# Fitting a nanobody to a PqqD family protein

A helix and a neighbouring strand on this Enterococcus PqqD family protein mix greasy side chains with amides, charges and backbone hydrogen-bonding groups. A binder must cover the greasy parts without leaving polar groups unpartnered.

Target: MLAINNKTTYDIRKNSIIISNGQDGFKLDDLVSITLFKEIVGKKKCSKKELISLTLSRFNLDEKQLSTVEQEVSNFISQLVAVNILEVI

Starting nanobody: EVQLVESGGGLVQPGGSLRLSCAASGVTFSDYYMGWFRQAPGKGREFVATHRISSSSDRTNYADSVKGRFTISRDNAGNSVYLQMNSLRAEDTAVYYCLFLRRRRPGSFDFDEYWGQGTQVTVSS

Backbone model:
Amino acid sequence: MLAINNKTTYDIRKNSIIISNGQDGFKLDDLVSITLFKEIVGKKKCSKKELISLTLSRFNLDEKQLSTVEQEVSNFISQLVAVNILEVI
Amino acid sequence: EVQLVESGGGLVQPGGSLRLSCAASGVTFSDYYMGWFRQAPGKGREFVATHRISSSSDRTNYADSVKGRFTISRDNAGNSVYLQMNSLRAEDTAVYYCLFLRRRRPGSFDFDEYWGQGTQVTVSS
């Protein structure tokens, strides 16, 4: 399960999300990353499977693209966890 | 291009210690993160620890499962990080991967992401 780290702050704008971990600032400005981050915020706890399923359904991607989507969602998660924006709970 | 070389894995008894090393080559001067993920058989990669490396900040972060037992540190001159693993348990058995993250542009979430080939840690009696 994944959640926003309690030291993380963010500002959801029309076409971007500005995020801080207390030391670094980050900007999400692509539609997929924005969608995934909003889902985690809204649900407070998400699984990787839920994020993959959301990506497939929201962007009308089929099973042929599953491997690519899984890799992209995994990279997104790994990066946000490594920079202390997300945590594994 | 950044290249990562891990070393220090091996077989150890429960309660023992190992020290992993990751050397990065091809690094230029700027802010980046280096750290460790691990992957046990049949599982996805799991976060272990990161070290933020910059001229103004030098912070570490750990997964809850390793806090108090593992310590990440860095070599100021060599662009290397180390993972000191103490009080090892069977559940620490995994391939440990070094990760390097560097922003392509200041303020962006657009990272160059590099992974090492992995080093095996086996904790077994």

All structures and effects here come from computation, so real binding may differ. Numbering is sequential along each chain. Swaps are always in the binder, and each variant is compared with the template, the best design so far.

## 1. Positions 109 and 111

Q: In CDR3, Phe109 packs against target Phe26, Leu28, Gln79, Leu80 and Val83 and pairs backbones with Lys27. Phe111 touches target Phe26 and Gln79. Do isoleucine in place of Phe109 and tryptophan in place of Phe111 help or hurt?

A: They are a large predicted liability, leaving no reliable pose. Branching at 109 or bulk at 111 may spoil the fit.

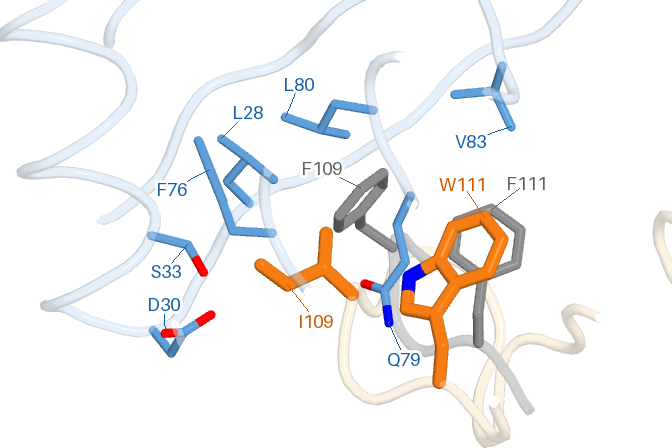
Ile109 and Trp111 near target Leu28, Phe76 and Gln79, with old side chains gray, new ones orange and target residues blue. Here and below, any dashes link polar atoms that lie close in one sampled model; the text goes by what most predictions agree on, which may be fewer bonds.

## 2. Positions 33 and 50

Q: Tyr33 (CDR1) hydrogen-bonds to target Asp24 and touches Val83. Thr50 (CDR2) touches target Ala82 and hydrogen-bonds to its backbone. Would arginine in place of both loosen the grip?

A: Yes, the predicted grip loosens greatly, and the pose is uncertain. Long, charged side chains probably suit this nonpolar patch poorly.

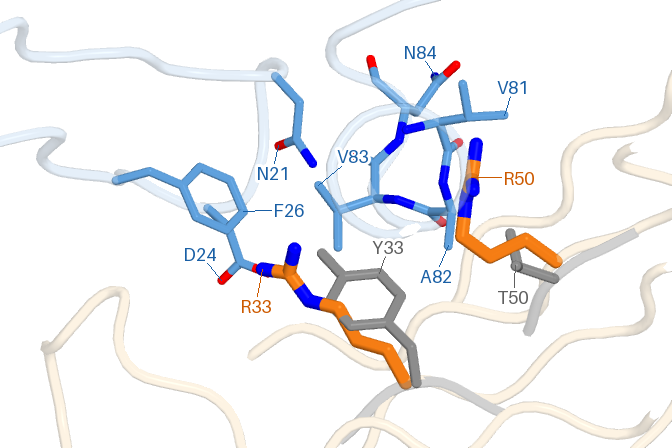
Arg33 and Arg50 overlaid on the template's pose near target Asp24, Ala82 and Val83.

## 3. Positions 57 and 111

Q: Ser57 (CDR2) grazes target Gln23, while Phe111 rests on Phe26 and Gln79. With valine in place of Ser57 and glycine in place of Phe111, is the binder less sticky?

A: Yes, far less, by prediction. No convincing complex emerges, plausibly because losing the ring leaves a hole.

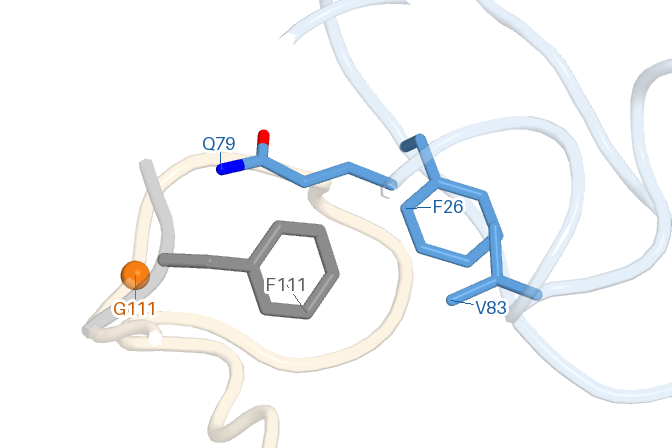
Gly111 overlaid on the template's pose near target Phe26, Gln79 and Val83.

## 4. Positions 103 and 113

Q: In CDR3, Arg103 salt-bridges target Asp24, hydrogen-bonds to Gly25's backbone and touches Phe26. Glu113 hydrogen-bonds to target Gln79. Imagine valine in place of Arg103 and glutamine in place of Glu113: how does affinity compare?

A: Predicted affinity is much higher, and this becomes the template. Val103 makes no lasting contact, while Gln113 hydrogen-bonds to both target Asn75 and Gln79. Arg103's contacts seem dispensable, but neither swap can claim the gain alone.

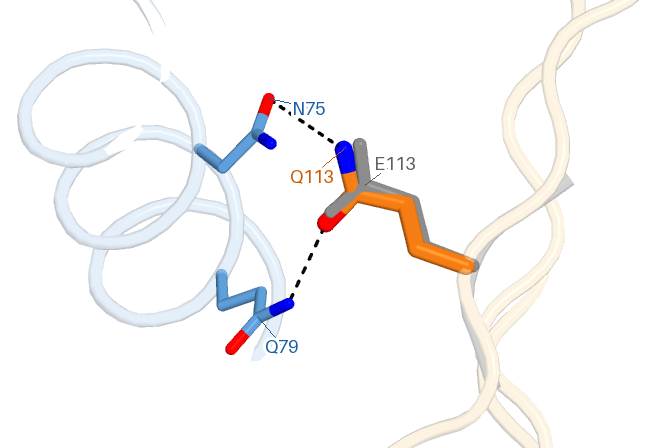
Gln113 beside target Asn75 and Gln79.

## 5. Positions 33 and 109

Q: Tyr33 meets target Asp24 and Val83; Phe109's pocket now includes Phe76 and Ile85. Should histidine in place of Tyr33 and isoleucine in place of Phe109 go into affinity maturation?

A: No; predicted binding falls sharply, with no dependable pose. Isoleucine may again underfill the pocket, though histidine could contribute.

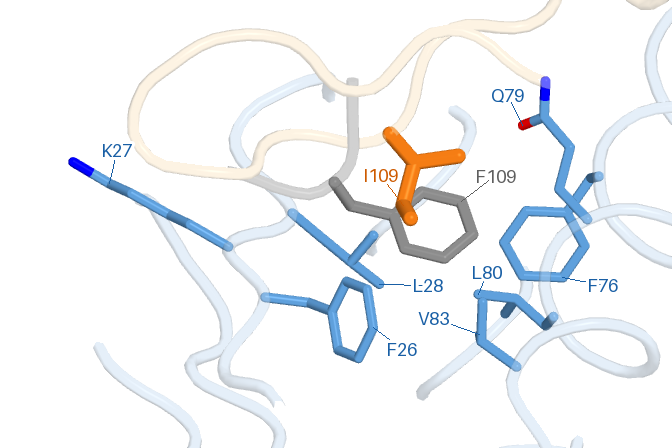
Ile109 among target Phe26, Leu28, Phe76 and Leu80.

## 6. Positions 108 and 113

Q: Ser108 brushes target Phe26 and Lys27; Gln113 hydrogen-bonds to Asn75 and Gln79. Do alanine in place of Ser108 and methionine in place of Gln113 help or hurt?

A: They improve predicted binding, and both enter the template. Ala108 only skims the target strand, while Met113 lies against Asn75 and Gln79. Packing can apparently substitute for hydrogen bonds here.

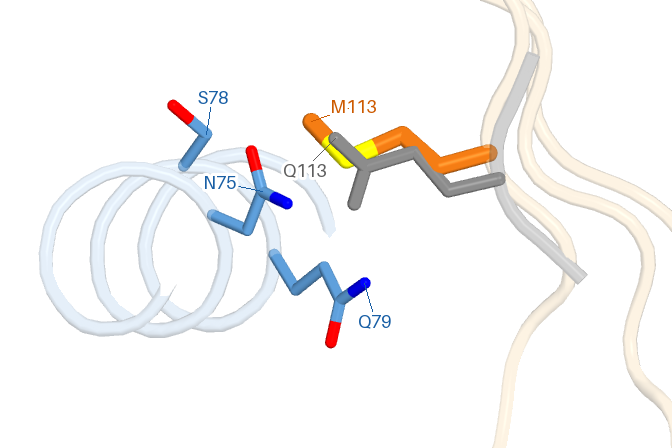
Met113 beside target Asn75, Ser78 and Gln79.

## 7. Positions 52 and 107

Q: Arg52 (CDR2) salt-bridges target Asp24, and Gly107 (CDR3) pairs backbones with Lys27. Would tyrosine in place of both loosen the grip?

A: Yes, the modelled grip loosens greatly. Tyr52 hardly reaches target Asp24, Tyr107 leans on Gly25, and binder Phe111 leaves target Val83. Losing both the salt bridge and the backbone bond probably matters.

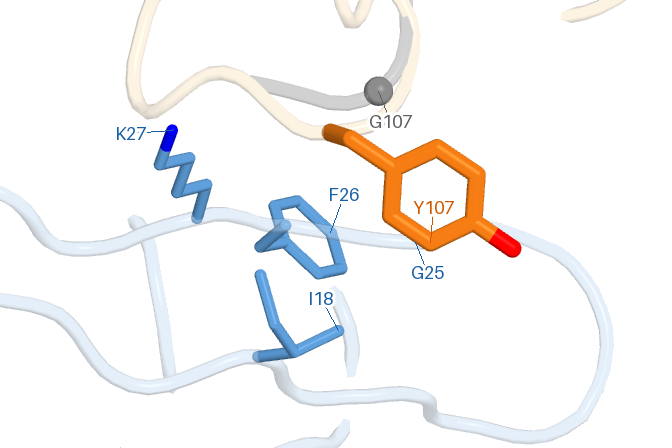
Tyr107 near target Gly25, Phe26 and Lys27.

## 8. Positions 57 and 107

Q: Ser57 grazes target Gln23, and Gly107 bonds to Lys27's backbone. With proline in place of Ser57 and phenylalanine in place of Gly107, is the binder less sticky?

A: Yes, much less, as modelled. Pro57 has no stable contact, and Phe107 pairs with target Gly25 instead. The loop may have slipped along the strand.

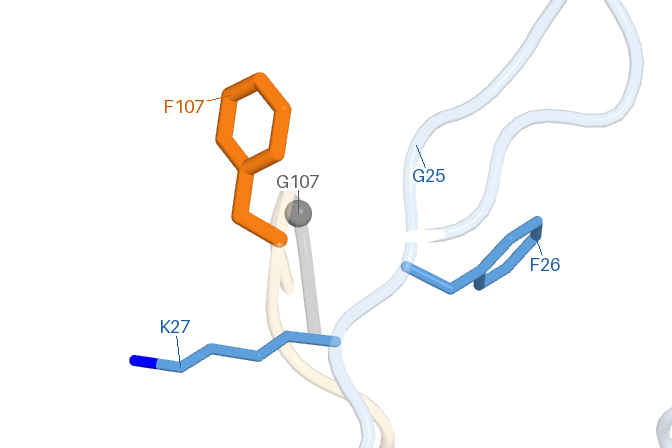
Phe107 near target Gly25, Phe26 and Lys27.

## 9. Positions 111 and 113

Q: Phe111 covers target Phe26, Gln79 and Val83; Met113 covers Asn75 and Gln79. Imagine tyrosine in place of Phe111 and alanine in place of Met113: how does affinity compare?

A: Expected affinity is far lower, and the pose is unresolved. A buried hydroxyl, lost methionine packing, or both could be responsible.

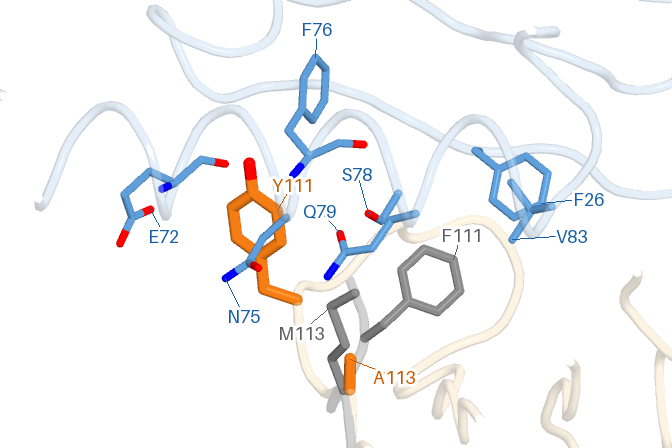
Tyr111 and Ala113 overlaid on the template's pose near target Phe26, Asn75 and Gln79.

## 10. Positions 107 and 108

Q: Gly107 bonds to target Lys27's backbone, and Ala108 skims that strand. Should alanine in place of Gly107 and leucine in place of Ala108 go forward?

A: No; they badly undermine predicted binding. Both merely brush target Lys27, the backbone bond at 107 disappears, and binder Phe109 loses target Gln79, suggesting a displaced loop.

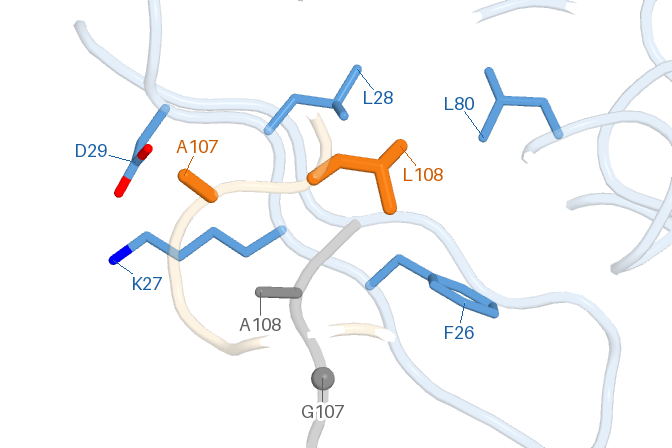
Ala107 and Leu108 near target Lys27 and Asp29, with the template overlaid on the new pose.

## 11. Positions 50 and 101

Q: Thr50 touches and hydrogen-bonds to target Ala82; Leu101 (CDR3) packs on Gln79. Do serine in place of Thr50 and methionine in place of Leu101 help or hurt?

A: They are a predicted liability. Yet Ser50 keeps threonine's contacts and Met101 adds target Ala82, so the contacts leave the decline unexplained.

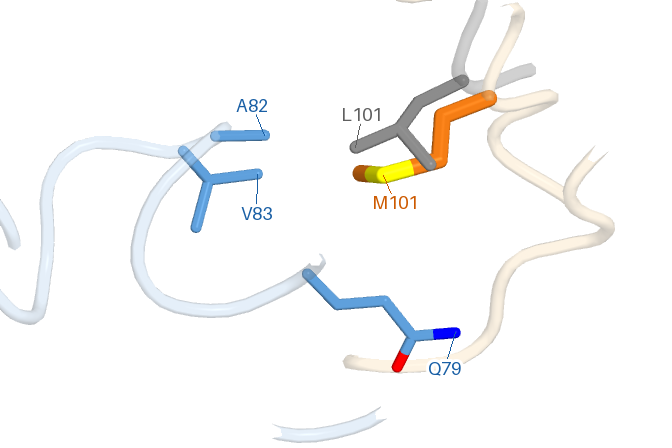
Met101 beside target Gln79, Ala82 and Val83.

## 12. Positions 52 and 107

Q: Arg52 holds target Asp24, and Gly107 holds Lys27's backbone. Would threonine in place of Arg52 and valine in place of Gly107 loosen the grip?

A: Yes, the computed grip is far weaker, with no trustworthy pose. Threonine cannot form the salt bridge, and branched valine may distort the loop.

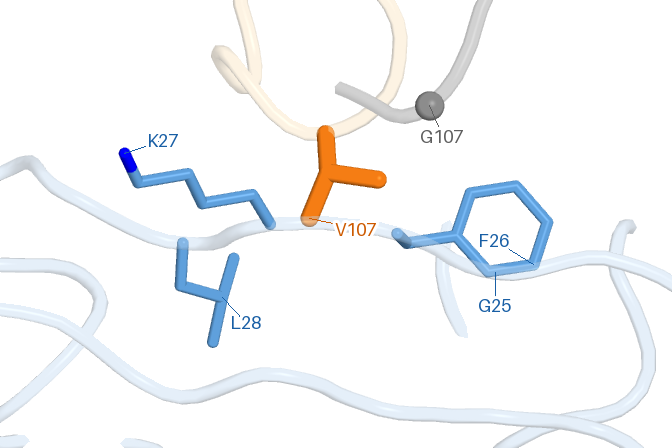
Val107 overlaid on the template's pose near target Gly25 through Leu28.

## 13. Positions 107 and 108

Q: Gly107 pairs with target Lys27, while Ala108 makes only light contact. With aspartate in place of Gly107 and tyrosine in place of Ala108, is the binder less sticky?

A: No, it is predicted to be stickier, and both swaps join the template. Asp107 preserves the backbone bond, and Tyr108 packs against target Lys27 and Asp29. Aspartate may tolerate a glycine-like backbone shape while the ring adds coverage.

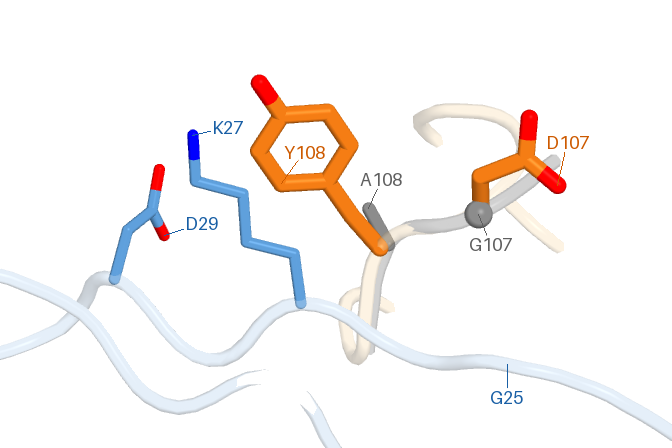
Asp107 and Tyr108 near target Gly25, Lys27 and Asp29.

## 14. Positions 57 and 108

Q: Ser57 now grazes target Asp24; Tyr108 covers Lys27 and Asp29. Imagine asparagine in place of Ser57 and aspartate in place of Tyr108: how does affinity compare?

A: Predicted affinity is much lower. Asn57 brushes target Gln23, Asp108 loses hold, and binder Arg59 drops its salt bridge to target Asp24. Lost ring packing and repulsion from target Asp29 are plausible causes.

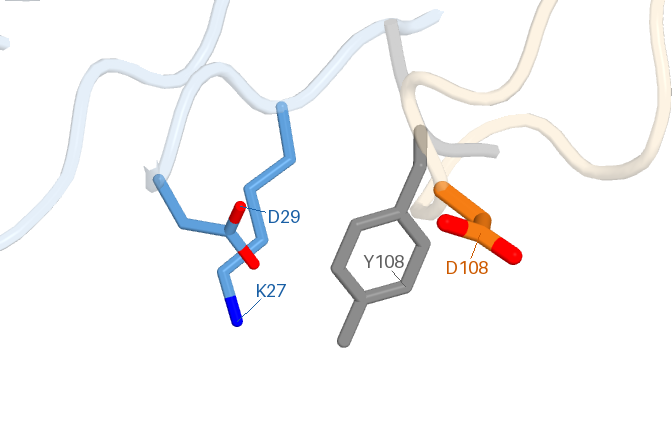
Asp108 near target Lys27 and Asp29.

## 15. Positions 55 and 113

Q: Ser55 (CDR2) has no regular target contact; Met113 rests on target Asn75 and Gln79. Should arginine in place of Ser55 and glutamate in place of Met113 go forward?

A: Optional; predicted binding is about the same, so the template stays. Arg55 remains unengaged, while Glu113 packs on target Asn75 and hydrogen-bonds to Gln79. Reach may matter more than charge at 113.

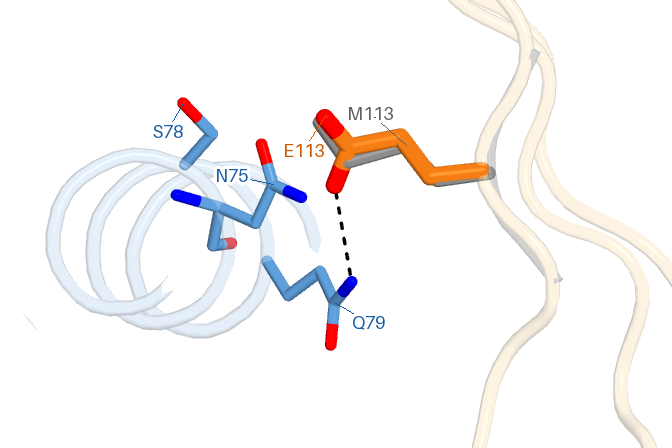
Glu113 beside target Asn75, Ser78 and Gln79.

## 16. Positions 57 and 99

Q: Ser57 grazes target Asp24, and Leu99 (CDR3) grazes Ala82. Do glutamine in place of Ser57 and aspartate in place of Leu99 help or hurt?

A: They are a severe predicted liability, with no credible pose. A charge at 99 might disturb the base of CDR3, but such faint contacts explain little.

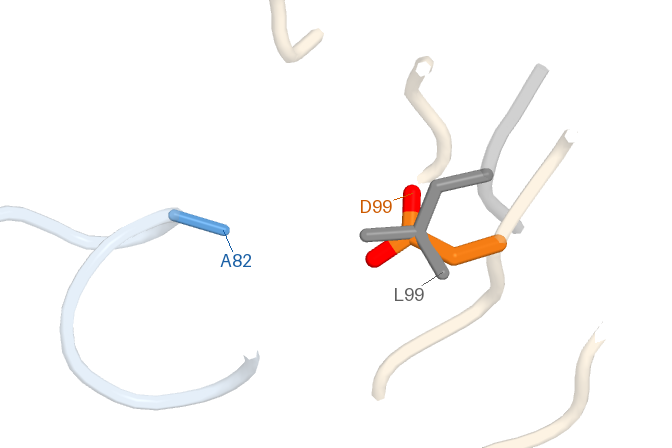
Asp99 overlaid with Leu99 near target Ala82.

## 17. Positions 59 and 109

Q: Arg59 (CDR2) touches target Gln23 and salt-bridges Asp24; Phe109 fills the greasy pocket. Would phenylalanine in place of Arg59 and tyrosine in place of Phe109 loosen the grip?

A: Yes, the predicted grip loosens greatly. Phe59 keeps only target Gln23, Tyr109 just brushes Lys27, and binder Arg105 loses its salt bridge to target Asp29. The pocket probably disfavors a hydroxyl, though the lost bridges may also count.

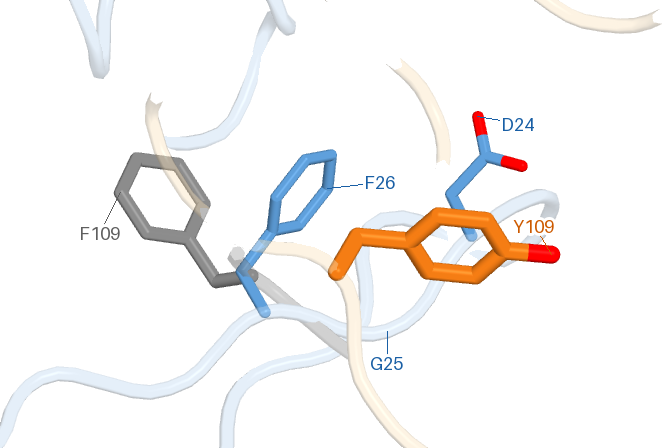
Tyr109 near target Asp24, Gly25 and Phe26, with the template overlaid on the new pose.

## What this target wants

Variant 13 is the best overall, carrying Val103, Asp107, Tyr108 and Met113. Its modelled interface is confident, and its predicted binding is far better than the start's.

Final nanobody: EVQLVESGGGLVQPGGSLRLSCAASGVTFSDYYMGWFRQAPGKGREFVATHRISSSSDRTNYADSVKGRFTISRDNAGNSVYLQMNSLRAEDTAVYYCLFLRVRRPDYFDFDMYWGQGTQVTVSS

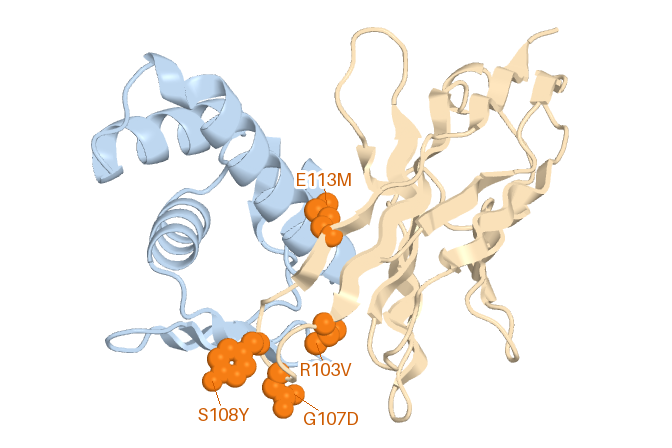
The final complex, with the target pale blue, the binder pale orange and changed side chains as orange spheres.

The predictions favor phenylalanine at binder positions 109 and 111, covering target Phe26 and the helix around Gln79. They favor glycine or aspartate at 107, paired with target Lys27's backbone, tyrosine at 108, and a long side chain at 113: methionine, glutamine or glutamate. Valine serves at 103.

Around this core, binder Arg52 and Arg59 answer target Asp24, and binder Arg105 answers target Asp29. Binder Tyr33, Thr50 and framework Phe37, Phe47 and Asn61 cover the target from Ser78 to Asn84.

Since every swap comes paired, individual blame is uncertain. Still, the predictions advise against reshaping either CDR3 phenylalanine, putting hydrophobic side chains at 107, adding charge at 33, 50, 99 or 108, or removing the arginines that face target Asp24.